Side-chain replacements in a minibinder for Turicibacter phosphotransferase

The target is a phosphotransferase from Turicibacter.

Target sequence: MSTRLKNVLACYDLVEAKIETEAISDETNRQPHVWTVNDDYLLRMSENLEELKRHIHLSKLLKTVNVKTQTPIQTVNHEDYVVMDGYYFILCEKIKGSVLTDYFIADEAKLGYELGQHLATLHEGLKEITPKLTDLWDNDMLQELSGWVSEELETYVSASTLPKTELTELKNIKNTCINHFKELYNNLPRQAIHRDFHGANIIFNDNEIVGYIDFDLTQLNARLFDVCYLGTGALASIFQEEAKRDR

Starting binder: MLYFFFRRMSKESADRYDRFTDKLAESYFERMNEEEEDKTDEKAEELFELERNFARKLPLLLMILFFILIRFDDDDDGKEFRFRRRRRRRR

Structure prediction before any mutation:
Amino acid sequence: MSTRLKNVLACYDLVEAKIETEAISDETNRQPHVWTVNDDYLLRMSENLEELKRHIHLSKLLKTVNVKTQTPIQTVNHEDYVVMDGYYFILCEKIKGSVLTDYFIADEAKLGYELGQHLATLHEGLKEITPKLTDLWDNDMLQELSGWVSEELETYVSASTLPKTELTELKNIKNTCINHFKELYNNLPRQAIHRDFHGANIIFNDNEIVGYIDFDLTQLNARLFDVCYLGTGALASIFQEEAKRDR
Amino acid sequence: MLYFFFRRMSKESADRYDRFTDKLAESYFERMNEEEEDKTDEKAEELFELERNFARKLPLLLMILFFILIRFDDDDDGKEFRFRRRRRRRR
Repeated sequence: MSTRLKNVLACYDLVEAKIETEAISDETNRQPHVWTVNDDYLLRMSENLEELKRHIHLSKLLKTVNVKTQTPIQTVNHEDYVVMDGYYFILCEKIKGSVLTDYFIADEAKLGYELGQHLATLHEGLKEITPKLTDLWDNDMLQELSGWVSEELETYVSASTLPKTELTELKNIKNTCINHFKELYNNLPRQAIHRDFHGANIIFNDNEIVGYIDFDLTQLNARLFDVCYLGTGALASIFQEEAKRDR
Repeated sequence: MLYFFFRRMSKESADRYDRFTDKLAESYFERMNEEEEDKTDEKAEELFELERNFARKLPLLLMILFFILIRFDDDDDGKEFRFRRRRRRRR
């Protein structure tokens, strides 16, 4: 354990705590910036104070609407974060339980029903706090679809060995989706949404949903984004299972 | 259509997926409808129905979001798919 981490934990009266490096998201591959502390807490390090302050503000608001998440803990001197060696640290409660890795291990209809109820409840809370969130990322899915998504598709098509007819159909599907989506999306109500609502960010204990994690991507968008995003997690679960069985 | 892009689903898997997504959408909008405070507001009802109609195209929209959210990463050790869980938080 580094001297820096010991000094930070002293601010929380946790100098004797056991610290372990937490897994880093596949997409970031950065230096470790999250640690588990005594299996009870998560310690987060940030180089960007304004991002950390927005996270703290969001977390406090989520508590006011009873959204169970990783609640920040103040230092023994009632400070919201610690500054150490040019870095910023926050300690949060860890939600105990397990994540959803296989959407289809049991009754998928029941799981879908439960997740729909819980996501709607989460969105009610997020709607209530939306007016209190300043500087929230205001995202436009149409801009994403026409921009970087289309660029990624063109890159994939250029490198693909799939038959040209399948690649042409894929491009046609994207364009059809954009055309239908454009007309509807601009009329949909906007609010704060989770944006990353999938099985790895939903905590279960004894087959009950007990909390949500990783609100780092919270943004203004159409509520339906989170519903569709959760569906893509289920789709990925199927493809991983199908790939294993096809061997 | 989605099948040829990522590998074809078996009929069993497709049926399970449809059961999951159908119940997800049904449950979500059932709950949202119960929580609406002013069900007599014609403008609010029109927007809610637009949102429900959008959800009826959920399989199509999953393909849209699939391109936003999924990245292929199978060029090293044969891994088939990786979800792209994060986008840039700031521009």

All structures and binding effects here are computed predictions, and none is an experimental measurement.

Problem: What does F6Y/R82P do to the starting binder, the initial parent sequence?

Solution: Predicted binding is essentially unchanged, so the parent sequence stays. In helix 1, Y6 reaches target L235, where F6 had no steady partner, and position 82 in helix 4 has none before or after. The binder shifts and its R84 loses a salt bridge to target E152, perhaps offsetting any gain.

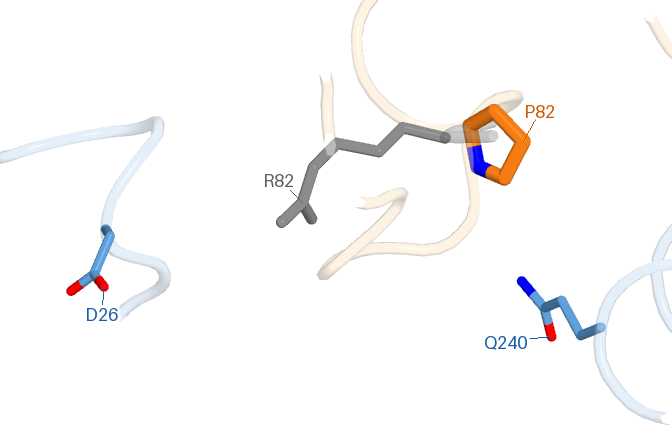
R82P with target D26 and Q240, showing the old side chain in gray, the new in orange and target residues in blue. Each close-up shows one of several predicted models, with close polar atoms joined by dashes; the text follows the consensus of the predictions, so the two can differ.

Problem: How does the mutant F54W/R88P fare?

Solution: It scores about the same and is set aside. In helix 3, W54 keeps target F181 and L184 but trades L224 for H180. P88 meets target W137, W148 and R195, whereas arginine only grazed W137, but binder R84 again loses its salt bridge.

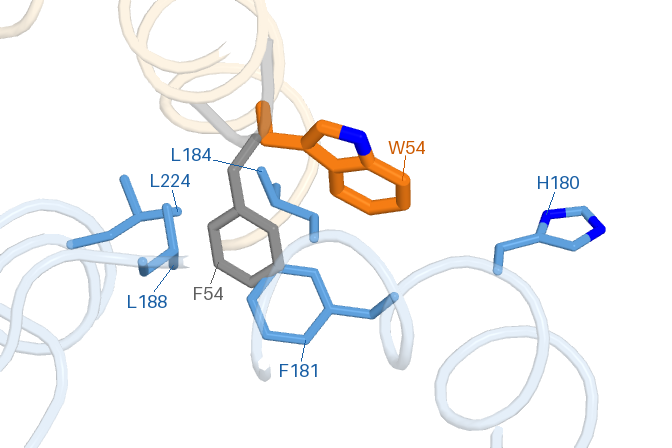
F54W with target H180, F181, L184 and L224.

Problem: Does I64Y/F83M alter computed binding?

Solution: Not appreciably, and neither replacement is kept. In helix 3, Y64 stays against target C177 and exchanges F181 for I173. In helix 4, M83 retains target T232 but gives up G233 and A236.

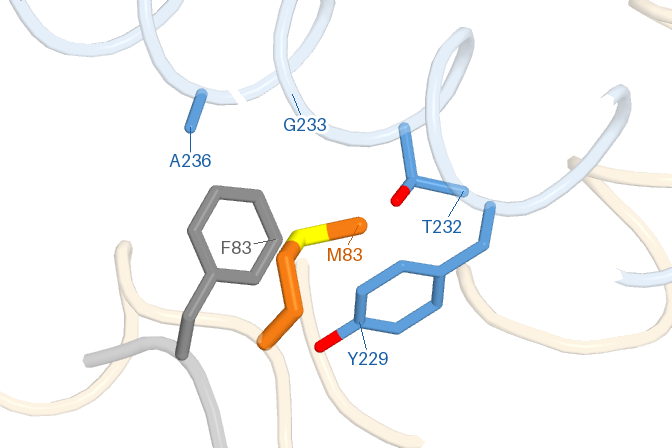
F83M with target T232, G233 and A236.

Problem: What follows from R19L/M63F?

Solution: Computed binding holds level, and the parent sequence stands. Leucine at 19 in helix 2 cannot keep the salt bridge to target E108. As the binder shifts, its position 63 moves from target I173 to T232, L235, A236 and F239. New nonpolar contact may balance the lost charge pair.

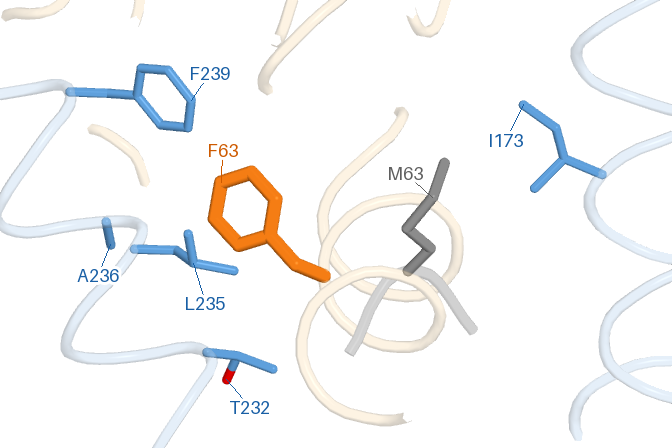
M63F with target I173, T232, L235 and F239.

Problem: What happens with P59L/F66L, both in helix 3?

Solution: This mutant is predicted to bind better and becomes the parent sequence. P59 had no steady contact, while L59 rests against target C228 and G231. L66 keeps target L235 and F239 but leaves T232. The binder resettles, its R7 and R8 pairing with target E169 and E166. Removing a proline may relax the helix, though neither replacement is tested alone.

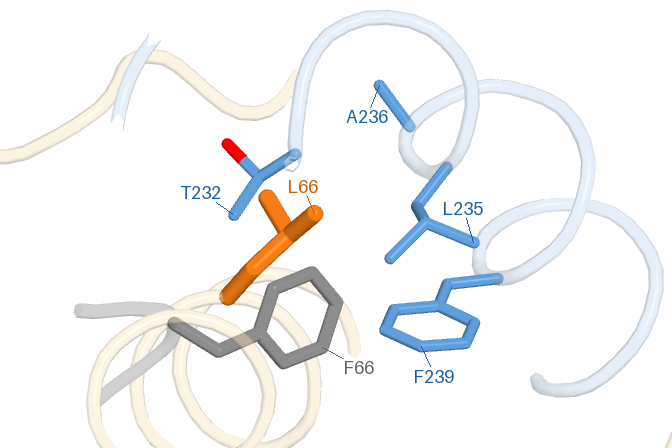
F66L with target T232, L235 and F239.

Problem: How does F83Y/R87E, in helix 4, compare with this parent sequence?

Solution: The two are about equal by the score, so the mutant is dropped. Either ring at 83 touches target Y229. Unlike R87, E87 forms a salt bridge with target R195, but it also lies near target E144, whose like charge may cancel the benefit.

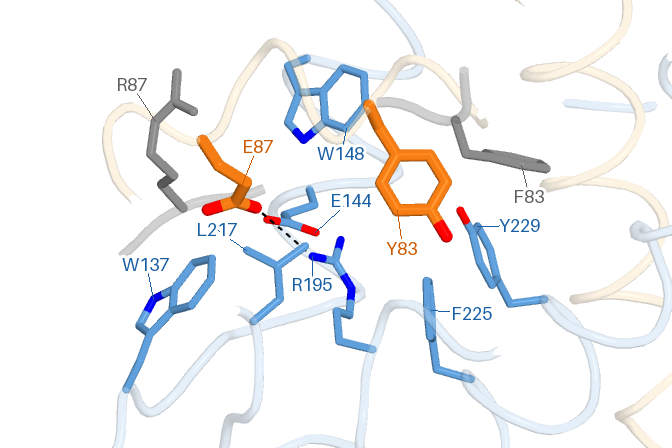
F83Y/R87E with target W137, E144, R195 and Y229.

Problem: What is the effect of R8L/R84F?

Solution: Computed binding goes down, and both arginines stay. In helix 1, R8 formed salt bridges with target E166 and D246, while L8 offers only nonpolar contact with F239. Previously unengaged, position 84 gains target W148 and Y229, apparently too little to compensate.

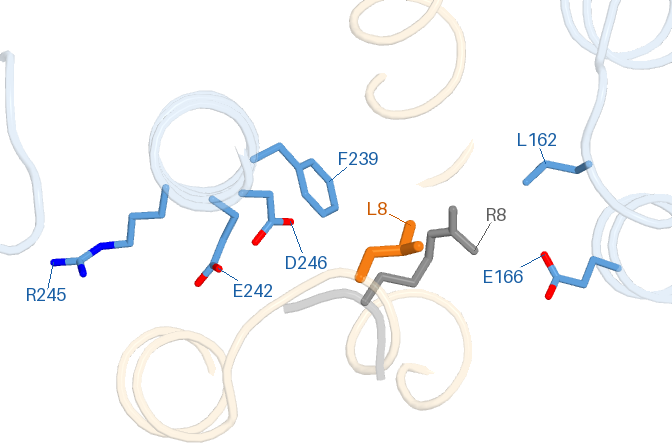
R8L with target E166, F239, E242 and D246.

Problem: Where does F5R/R89H leave the design?

Solution: It is inferior by the score and is discarded. R5 keeps the contact F5 had with target F239 and adds a hydrogen bond to its backbone. Position 89, in the tail, still just brushes target W137. The binder shifts, but the local contacts do not explain the decline.

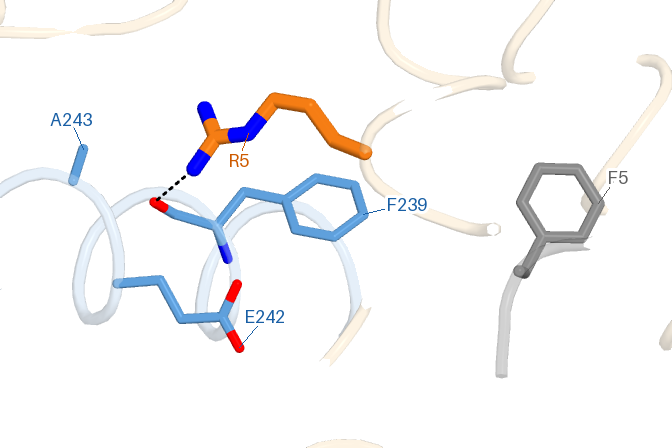
F5R with target F239, E242 and A243, the old binder overlaid on the new pose.

Problem: How does the design respond to R16Q/E51R?

Solution: Predicted binding is reduced, so the parent sequence remains. In helix 2, Q16 loses arginine's salt bridge to target E108 and its hydrogen bonds to the backbone of F104 and A106. In helix 3, E51R turns a salt bridge with target R223 into a meeting of positive charges. Either could be responsible.

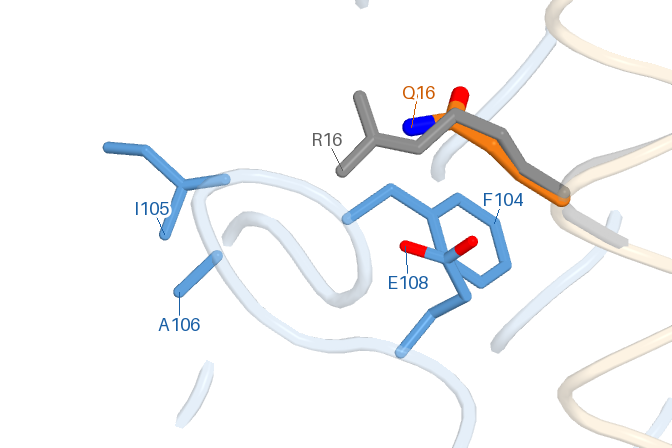
R16Q with target F104, A106 and E108.

Problem: What about R16K/M63A?

Solution: The mutant is predicted to bind worse and is not kept. Although positive, K16 reproduces neither the salt bridge nor the backbone hydrogen bonds, suggesting that arginine's branched tip matters. A63 also leaves target L235 for G231 and T232, so the cause is not isolated.

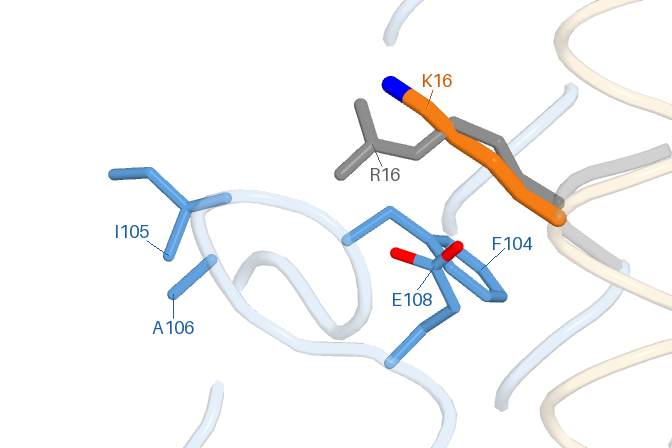
R16K with target F104, A106 and E108.

Problem: What does F20Q/R86Y do?

Solution: Computed binding falls, and the pair is rejected. In helix 2, Q20 hydrogen-bonds to the backbone of target Y103 and E108 but abandons L111, G112 and L115, a nonpolar patch that probably suits phenylalanine better. Y86 also loses the contact R86 made with target W148.

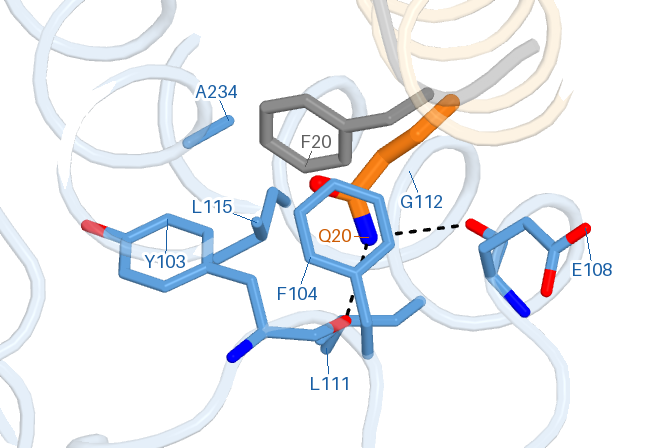
F20Q with target Y103, E108, L111 and L115.

Problem: How does F67Y/D75N score?

Solution: It is inferior to the parent sequence, which stays. In helix 3, Y67 keeps target L162 and L170 but exchanges F239 for Y156. Loop position 75 has no steady partner either way. The added hydroxyl may be awkward among nonpolar neighbors.

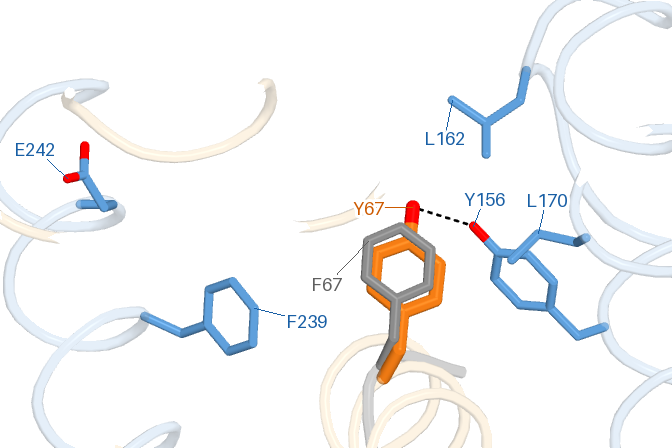
F67Y with target Y156, L162, L170 and F239.

Problem: What is predicted for I64W/K79Y?

Solution: Predicted binding is reduced, and neither replacement carries forward. W64 adds target V149, L153 and L170 to isoleucine's I173 and K174, while loop position 79 remains unengaged. Binder F5 and R8 lose contacts, so the bulky ring may be accommodated at the expense of helix 1.

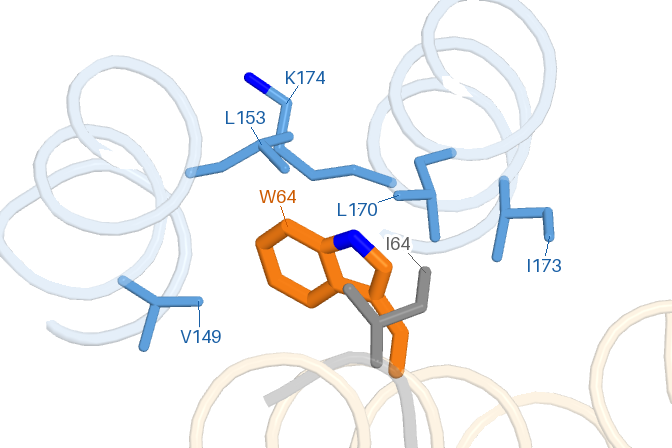
I64W with target V149, L153, L170, I173 and K174.

Problem: What comes of F54M/R87F?

Solution: Computed binding goes up, making this the parent sequence. M54 keeps target F181, L184 and L188 and adds H180. Where R87 only grazed target W137, F87 nestles among W148, R195, F225 and Y229, with a backbone hydrogen bond to R195. This aromatic pocket plausibly welcomes a ring, though M54 may contribute too.

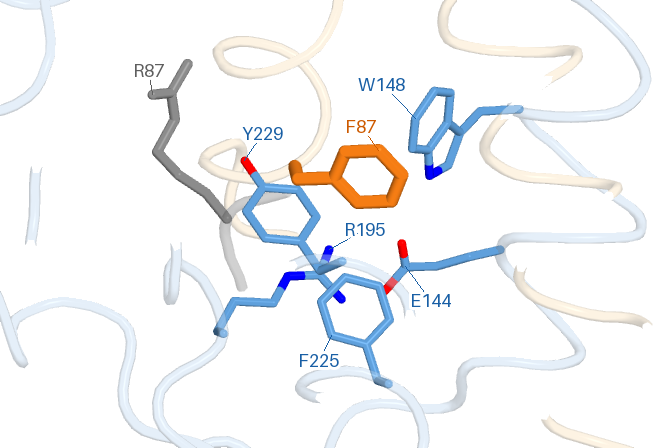
R87F with target W148, R195, F225 and Y229, the old binder overlaid on the new pose.

Problem: How does I64F/R90V compare?

Solution: It is predicted to bind far worse and is discarded. F64 keeps target L170 but trades I173 for L153. In the tail, V90 touches target E51, losing arginine's contact with target W137 and its hydrogen bond to the D216 backbone. Both a poorly fitting ring and a loosened tail could contribute.

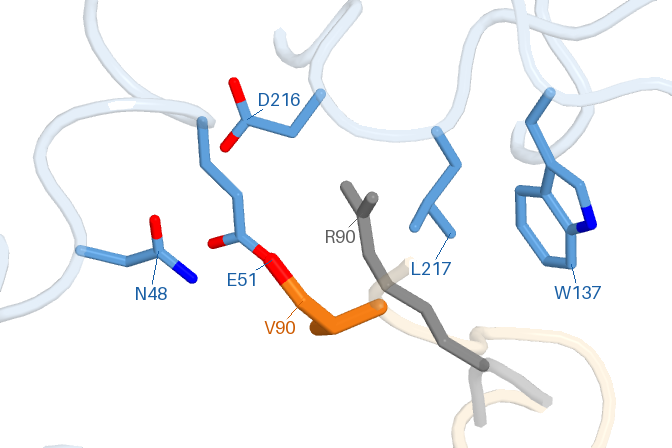
R90V with target E51, W137 and D216.

Problem: Does L2S/I64L move the score?

Solution: Predicted binding is about unchanged, and the parent sequence is retained. Near the N-terminus, S2 only skims target I173, which L2 lay against. L64 preserves target L170 and I173 and adds L153, suggesting that a similarly sized aliphatic side chain is tolerated.

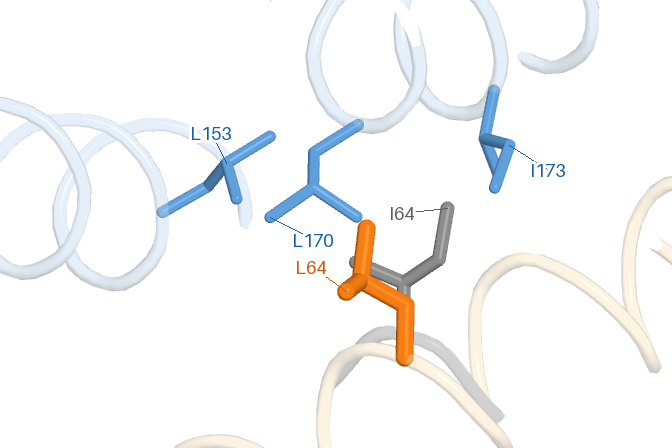
I64L with target L153, L170 and I173.

Problem: What results from L24F/L62M?

Solution: Computed binding goes down, so both leucines stay. In helix 2, F24 adds target G116, L119 and V227 to G112, L115 and L230. In helix 3, M62 adds target F225 and Y229 to C228 and T232. These gains do not explain the outcome, though crowding is possible.

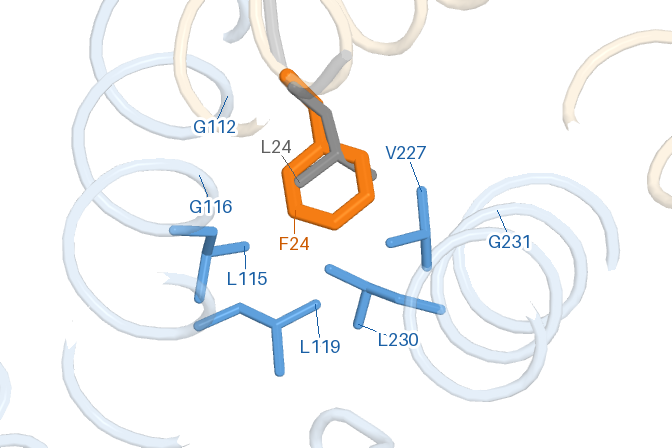
L24F with target G112, L115, G116, L119, V227 and L230.

The best design carries F54M/P59L/F66L/R87F and is predicted to bind far better than the start, with a confidently modelled interface.

Final binder: MLYFFFRRMSKESADRYDRFTDKLAESYFERMNEEEEDKTDEKAEELFELERNMARKLLLLLMILLFILIRFDDDDDGKEFRFRRRFRRRR

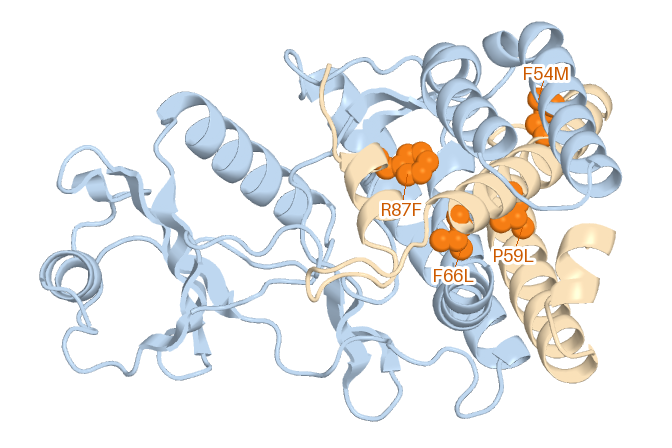
The final complex, with the target pale blue, the binder pale orange and the replaced side chains as orange spheres.

The predictions favor a nonpolar face on binder helix 3: M54 against target F181 and L184, L59 and L62 against C228, leucine or isoleucine at 64 against L170 and I173, and L66 and F67 against F239. They also favor binder F87 beside target W148 and Y229, and binder F20 and L24 over target G112 and L115. Around these, binder R8, R16 and E51 pair with target E166, E108 and R223, respectively.

Because replacements come in pairs, each preference is an inference. The predictions argue against breaking those charge pairs, making binder positions 20 or 67 more polar, or placing phenylalanine or tryptophan at 64, although a mutant with tyrosine there is neutral in the starting design. A larger side chain that touches more of the target does not reliably improve computed binding.